# Side-chain swaps in a nanobody against an ABM domain-containing protein

The target is an ABM domain-containing protein from the Terrabacteria group.

Target sequence: MITVVETWFLKAGLETQALKIMQEMDEIVGPGGHSDPGWIAHGRFLQSEEDPARVVMMYPWESRESHERITEAEEPLLRQFCVDYCAQPRVIEYFTELPVEVEHDH

Starting nanobody, numbered sequentially along the chain: EVQLVESGGGLVQPGGSLRLSCAASGFTFKSYYMSWVRQAPGKGLEWIGRISKVGATLYNPSLESLVTISRDNSKNTLYLQMNSLRAEDTATYYCARNTPYFGGDDRLLGLDVWGQGTTVTVSS

Modelled complex:
Amino acid sequence: MITVVETWFLKAGLETQALKIMQEMDEIVGPGGHSDPGWIAHGRFLQSEEDPARVVMMYPWESRESHERITEAEEPLLRQFCVDYCAQPRVIEYFTELPVEVEHDH
Amino acid sequence: EVQLVESGGGLVQPGGSLRLSCAASGFTFKSYYMSWVRQAPGKGLEWIGRISKVGATLYNPSLESLVTISRDNSKNTLYLQMNSLRAEDTATYYCARNTPYFGGDDRLLGLDVWGQGTTVTVSS
Repeated sequence: MITVVETWFLKAGLETQALKIMQEMDEIVGPGGHSDPGWIAHGRFLQSEEDPARVVMMYPWESRESHERITEAEEPLLRQFCVDYCAQPRVIEYFTELPVEVEHDH
Repeated sequence: EVQLVESGGGLVQPGGSLRLSCAASGFTFKSYYMSWVRQAPGKGLEWIGRISKVGATLYNPSLESLVTISRDNSKNTLYLQMNSLRAEDTATYYCARNTPYFGGDDRLLGLDVWGQGTTVTVSS
């Protein structure tokens, strides 16, 4: 299991529509992702307060290889979405979770 | 039959506001992106903007400050709100359905079903 972090870059002027734009993206690729054997759980969508054109998705996936395969399959489905909303191509990064023990309530 | 019927056009004074409606029938309205287009007398078609299934909007940059597109999927209705109208906004206004094959940079190529249009005249 790995954690996938995607950074999306919205065109200038679309920042206040970020929720609806990302909802549209989920309608395009969400069903295919959810039915993929590599799918583990729904992710989180985060908008940067420092740069509201930047939106980050964070979610688990079974493996880097399975994620790379579905990402390649999704590319043609997202082509028009990227033309419409994106200032540049998304950046995809893969992380291994660090199981840090944190302070407990007593 | 797939149909789009615009309404709400008419005569308005400069600086005025107007809301156009587009009633959709014969297809699953909520499953389609929708657009507004206008044509001034003797001019070509000008794309105004479009709205996604979930309400994300894109506008022609030259019109963005003047217009707001909205939709009500429970009523199968598309809306165009226009404010601060000018004489050059005199046109026939069409609603149109976006195809599954979007037109890339040419927004007019992606439109497969058109209404008959409603005429807006901005004059004192």

All structures and binding outcomes here are predictions from a modelled interface, not measurements.

## Trial 1: K53R

The K53R variant is predicted to bind about as well as the starting design, which remains the running best. Lys53, in the binder's CDR2, forms a salt bridge with the target's Glu27, and arginine makes the same bridge. Either long, positive side chain seems to serve.

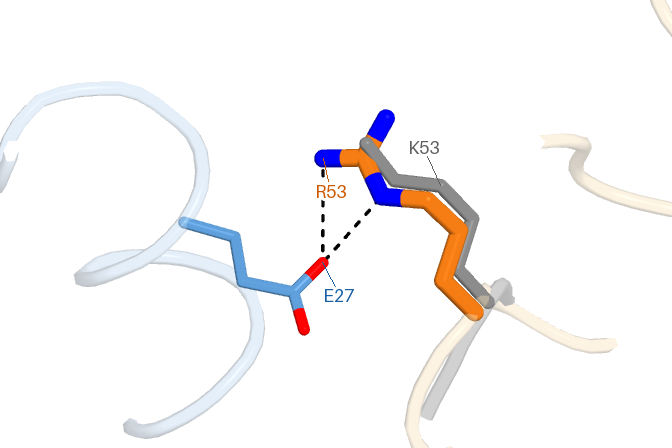
K53R beside the target's Glu27, with the old side chain in gray, the new one in orange and target residues in blue. Dashes in these pictures mark polar contacts in a single prediction; the description keeps to bonds found in a majority of the models.

## Trial 2: D105N

Once D105N is made, the predicted interaction is undermined. Asp105 in CDR3 only grazes the target's Val83, yet the asparagine variant cannot be placed reliably on the target. The swap keeps the size and removes the charge, so the charge may matter, though the contacts do not show why.

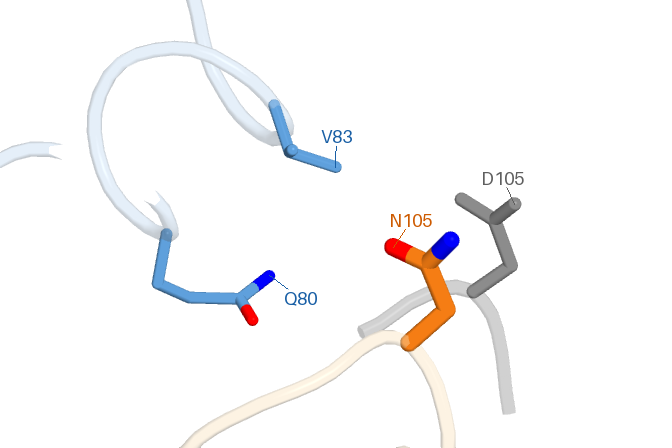
D105N with the target's Gln80 and Val83.

## Trial 3: K53E

Modelled engagement of the target by the K53E variant wanes sharply, and no convincing complex emerges. Glutamate puts a negative charge where the binder's lysine paired with the target's Glu27. Since arginine is tolerated here, the likely cause is that attraction has turned into repulsion.

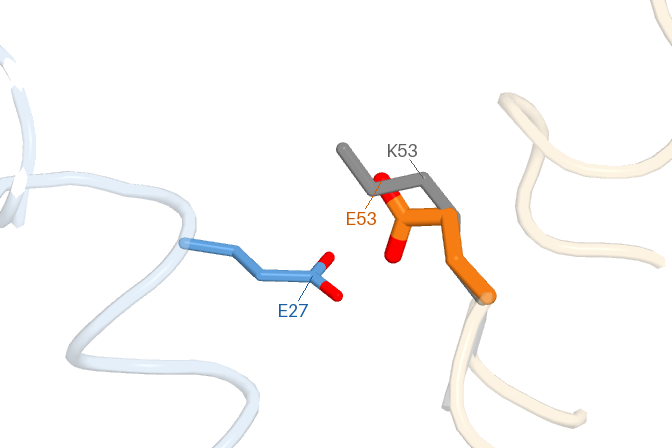
K53E, laid onto the earlier design's pose, beside the target's Glu27.

## Trial 4: L58R

The L58R variant loses a great deal of predicted affinity. Leu58 in CDR2 rests against the target's Leu14, Asp84 and Tyr85, whereas arginine leaves the binding mode uncertain. Despite the nearby acid, this patch appears to need compact, nonpolar packing, which a long, charged side chain supplies poorly.

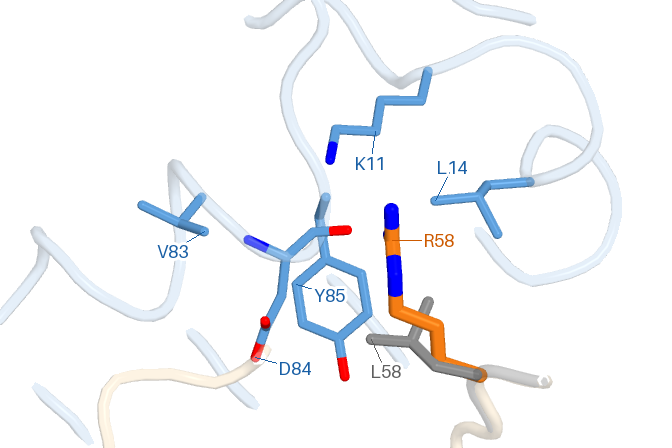
L58R, laid onto the earlier design's pose, with the target's Lys11, Leu14, Val83, Asp84 and Tyr85.

## Trial 5: L58Y

With L58Y in place, predicted binding falls steeply. Tyrosine could in principle cover the target's Leu14 and Tyr85 as leucine does, but the variant finds no dependable fit. Taken with the arginine result, this suggests a space too tight for larger side chains with polar tips.

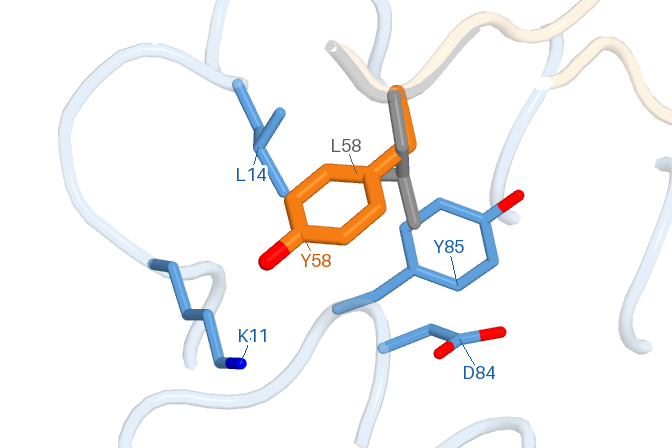
L58Y, laid onto the earlier design's pose, with the target's Lys11, Leu14, Asp84 and Tyr85.

## Trial 6: A56S

The A56S variant is expected to bind the target less well. The methyl group of Ala56 in CDR2 lies against Lys20 and Ile21 on a target helix, and with serine the complex is poorly defined. I suspect the hydroxyl gives up water in a greasy spot without gaining a good partner.

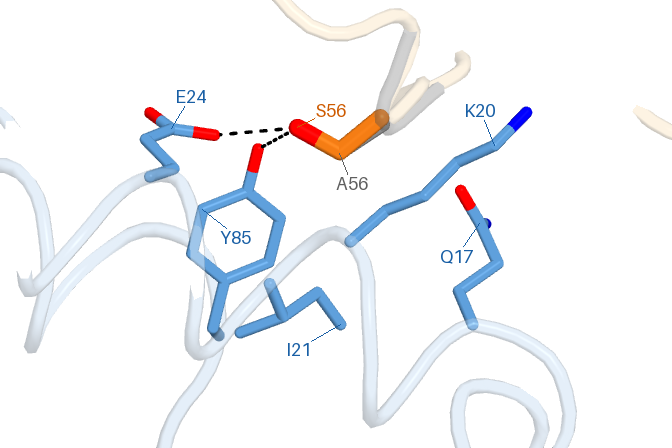
A56S among the target's Gln17, Lys20, Ile21, Glu24 and Tyr85.

## Trial 7: S52L

Once S52L is made, the computed interaction is severely undermined. Ser52 in CDR2 sits against the target's Glu24 and hydrogen-bonds to it, while the leucine variant has no clear placement. Leucine's side chain cannot make that bond and probably crowds the carboxylate with nonpolar bulk.

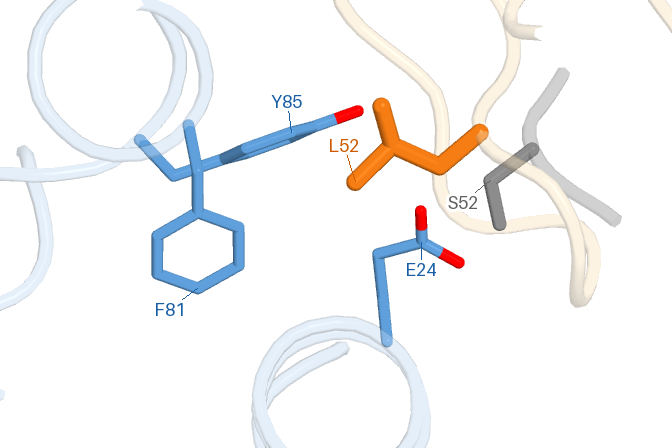
S52L with the target's Glu24, Phe81 and Tyr85.

## Trial 8: D105A

Engagement by the D105A variant is predicted to wane. The binder's Asp105 has only its glancing contact with the target's Val83 to lose, but the docking again becomes uncertain. Both neutral replacements fare worse, so the carboxylate may help indirectly, perhaps by shaping CDR3.

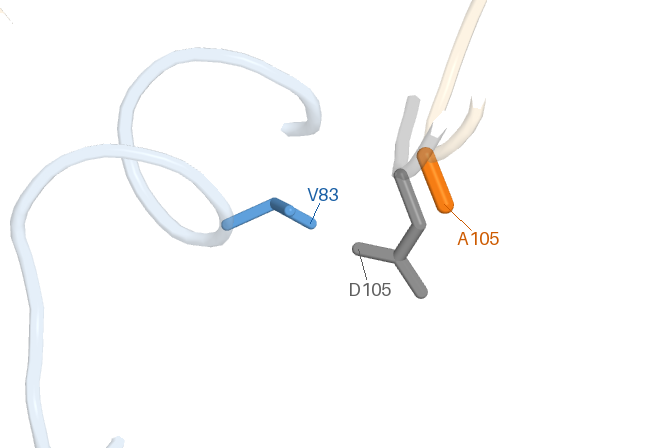
D105A beside the target's Val83.

## Trial 9: T57Q

The T57Q variant roughly keeps its predicted affinity, so the starting design is still the running best. Thr57 in CDR2 hydrogen-bonds to the target's Gln17 through both backbone and side chain. Glutamine retains only the backbone bond, which suggests that the threonine hydroxyl adds little.

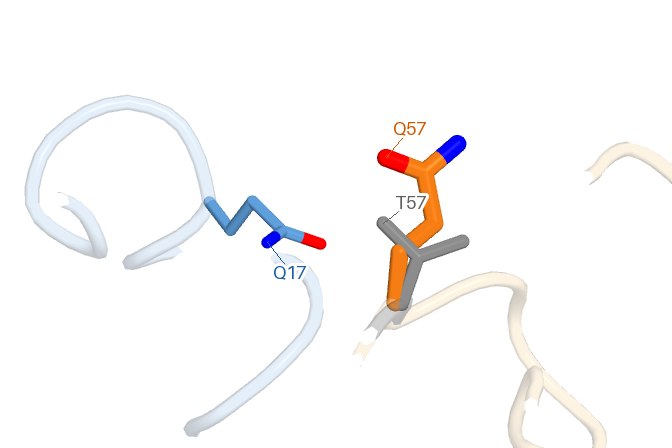
T57Q beside the target's Gln17.

## Trial 10: Y33H

With Y33H in place, predicted binding rises, and this variant becomes the running best. Tyr33 in CDR1 both presses against the target's Glu24 and hydrogen-bonds to it. The smaller histidine keeps just the hydrogen bond.

Contacts also shift elsewhere. The binder's Ala56 and Phe102 pick up the target's Tyr85 and Arg79, respectively, and its Gly103 gains a backbone hydrogen bond to the target's Gln80. Meanwhile, the binder's Arg50 loses its salt bridge to Glu24, and its Val54 and Ala56 part from the target's Gln23 and Ile21. The smaller ring may let the loops settle differently, but no single contact clearly accounts for the gain.

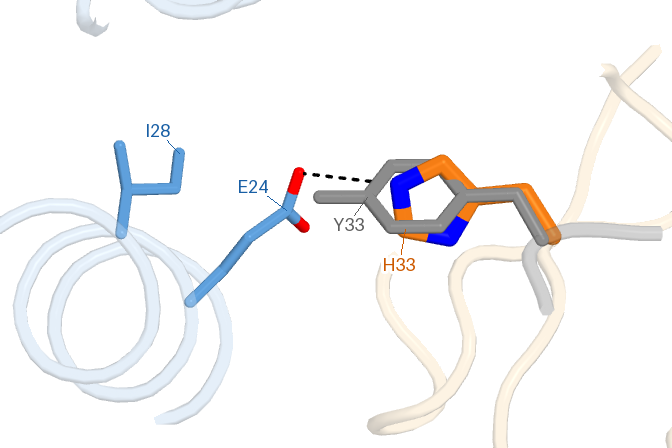
Y33H with the target's Glu24 and Ile28.

## Trial 11: F102W

The F102W variant is predicted to bind worse than the running best, so phenylalanine stays. Phe102 in CDR3 lies along the target's helical residues Arg79, Gln80 and Val83. Tryptophan keeps the first two and adds a hydrogen bond to Gln80, but the Val83 contact goes, as does the backbone bond from the binder's Gly103 to Gln80. The larger ring seems to cost the loop more than its new bond repays.

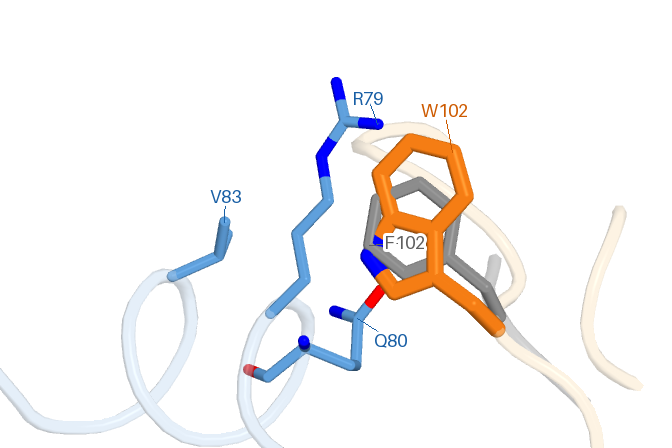
F102W with the target's Arg79, Gln80 and Val83.

## Trial 12: R107S

Once R107S is made, the modelled interaction is badly weakened. Arg107 in CDR3 forms a salt bridge with the target's Asp84, and with serine there is no trustworthy arrangement of the two proteins. Serine is probably too short to reach that carboxylate.

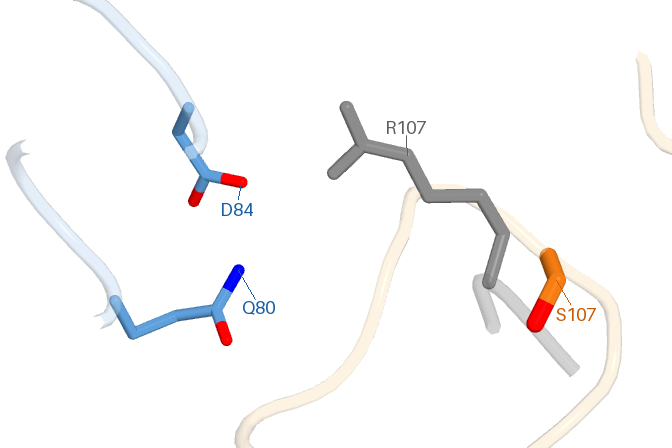
R107S with the target's Gln80 and Asp84.

## Trial 13: G55P

Predicted engagement by the G55P variant drops sharply. Gly55 in CDR2 merely brushes the target's Gln17 and Lys20, so lost contacts hardly explain why the proline variant lacks a well-defined fit. Proline restricts the backbone far more than glycine and may distort the loop that presents the neighbouring contact residues.

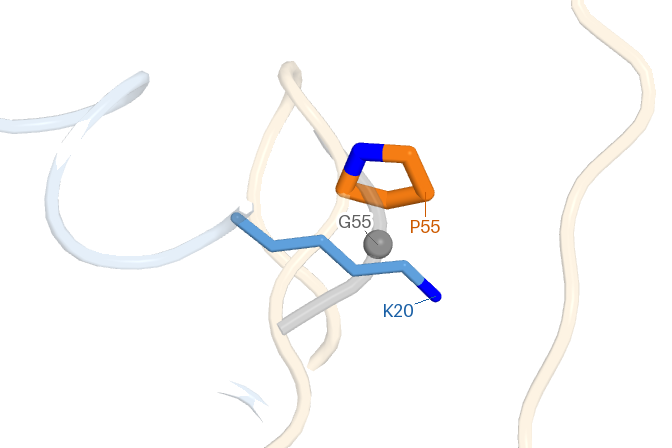
G55P beside the target's Lys20.

## Trial 14: R107Y

The R107Y variant gains predicted affinity, and the swap joins Y33H in the running best. Tyrosine replaces the salt bridge to the target's Asp84 with a hydrogen bond, so a positive charge is apparently dispensable here. Set beside serine and arginine, it suggests that what counts is reaching Asp84 with a donor. The stiffer, neutral ring may do so at a lower cost in ordering and desolvation.

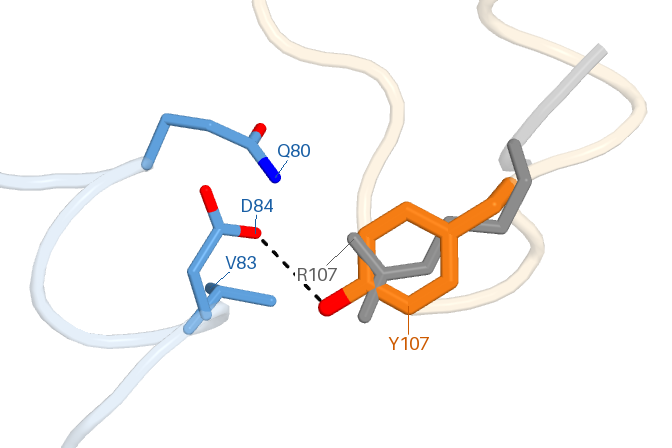
R107Y with the target's Gln80, Val83 and Asp84.

## Trial 15: A56V

With A56V in place, computed binding rises, and the swap is carried forward. In the running best, the binder's Ala56 leans only on the target's Tyr85. Valine holds that contact and also reaches the target's Lys20 and Ile21, spanning two helices. Given the loss with serine, this site seems to reward a little more nonpolar bulk.

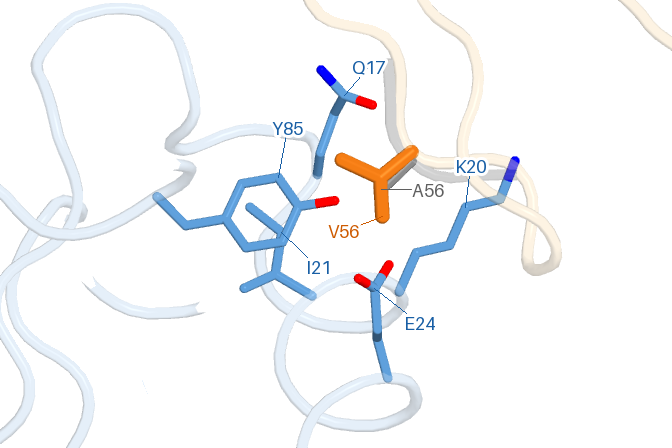
A56V among the target's Gln17, Lys20, Ile21, Glu24 and Tyr85.

## Trial 16: G103E

The G103E variant is predicted to bind better and becomes the running best. By this stage Gly103 in CDR3 only skims the target's Gln80, and glutamate makes marginal contact with the target's Arg79 and Gln80. Longer-range attraction to that arginine is plausible, but no salt bridge appears, and the contacts leave the gain unexplained.

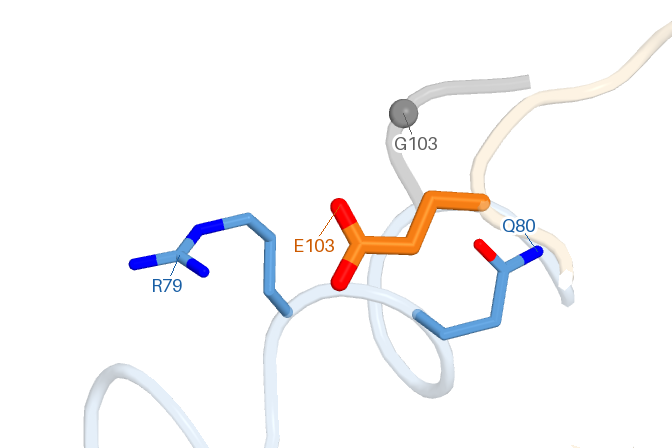
G103E, with the old binder laid onto the new pose, beside the target's Arg79 and Gln80.

## The overall best and what the target favors

The overall best is Y33H/A56V/G103E/R107Y, which is modelled with confidence and predicted to bind far better than the start.

Final sequence: EVQLVESGGGLVQPGGSLRLSCAASGFTFKSYHMSWVRQAPGKGLEWIGRISKVGVTLYNPSLESLVTISRDNSKNTLYLQMNSLRAEDTATYYCARNTPYFEGDDYLLGLDVWGQGTTVTVSS

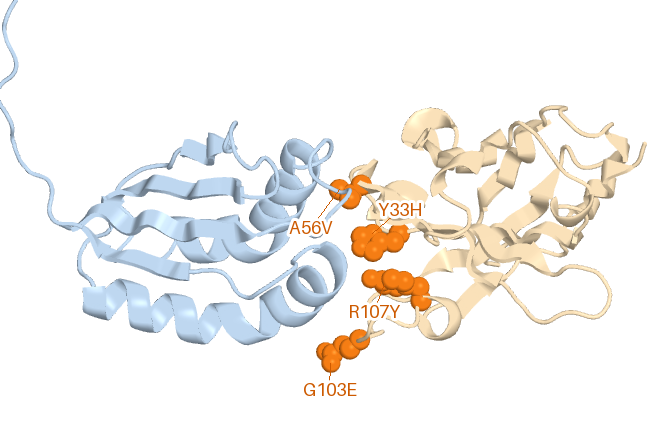
The whole final complex, with the target in pale blue, the binder in pale orange and the side chains that differ from the start as orange spheres.

CDR2 carries much of the final interface. The binder's Arg50 forms a salt bridge with the target's Asp84 and a hydrogen bond with its Tyr85, while the binder's Ser52 and Val54 meet the target's Glu24. Further along the loop, Val56 and Leu58 share the target's Tyr85, and Thr57 bonds to the target's Gln17. From CDR3, the Gly104 backbone bonds to the target's Gln80, and Tyr107 both bonds to and rests against Asp84.

The predictions favor a binder with a small hydrogen-bonding side chain at position 52, modest aliphatic ones at 56 and 58, and a donor at 107 long enough to reach the target's Asp84. They also prefer histidine to tyrosine at 33, a positive charge to a negative one at 53, phenylalanine to tryptophan at 102, and acids at 103 and 105, although none of these makes a prominent contact in the final model. Position 57 tolerates glutamine, with the backbone bond intact.

In the binder, the predictions argue against nonpolar bulk at 52, an acid facing the target's Glu27, proline at 55, a hydroxyl at 56, large polar-tipped residues at 58, neutralizing 105, and a short side chain at 107.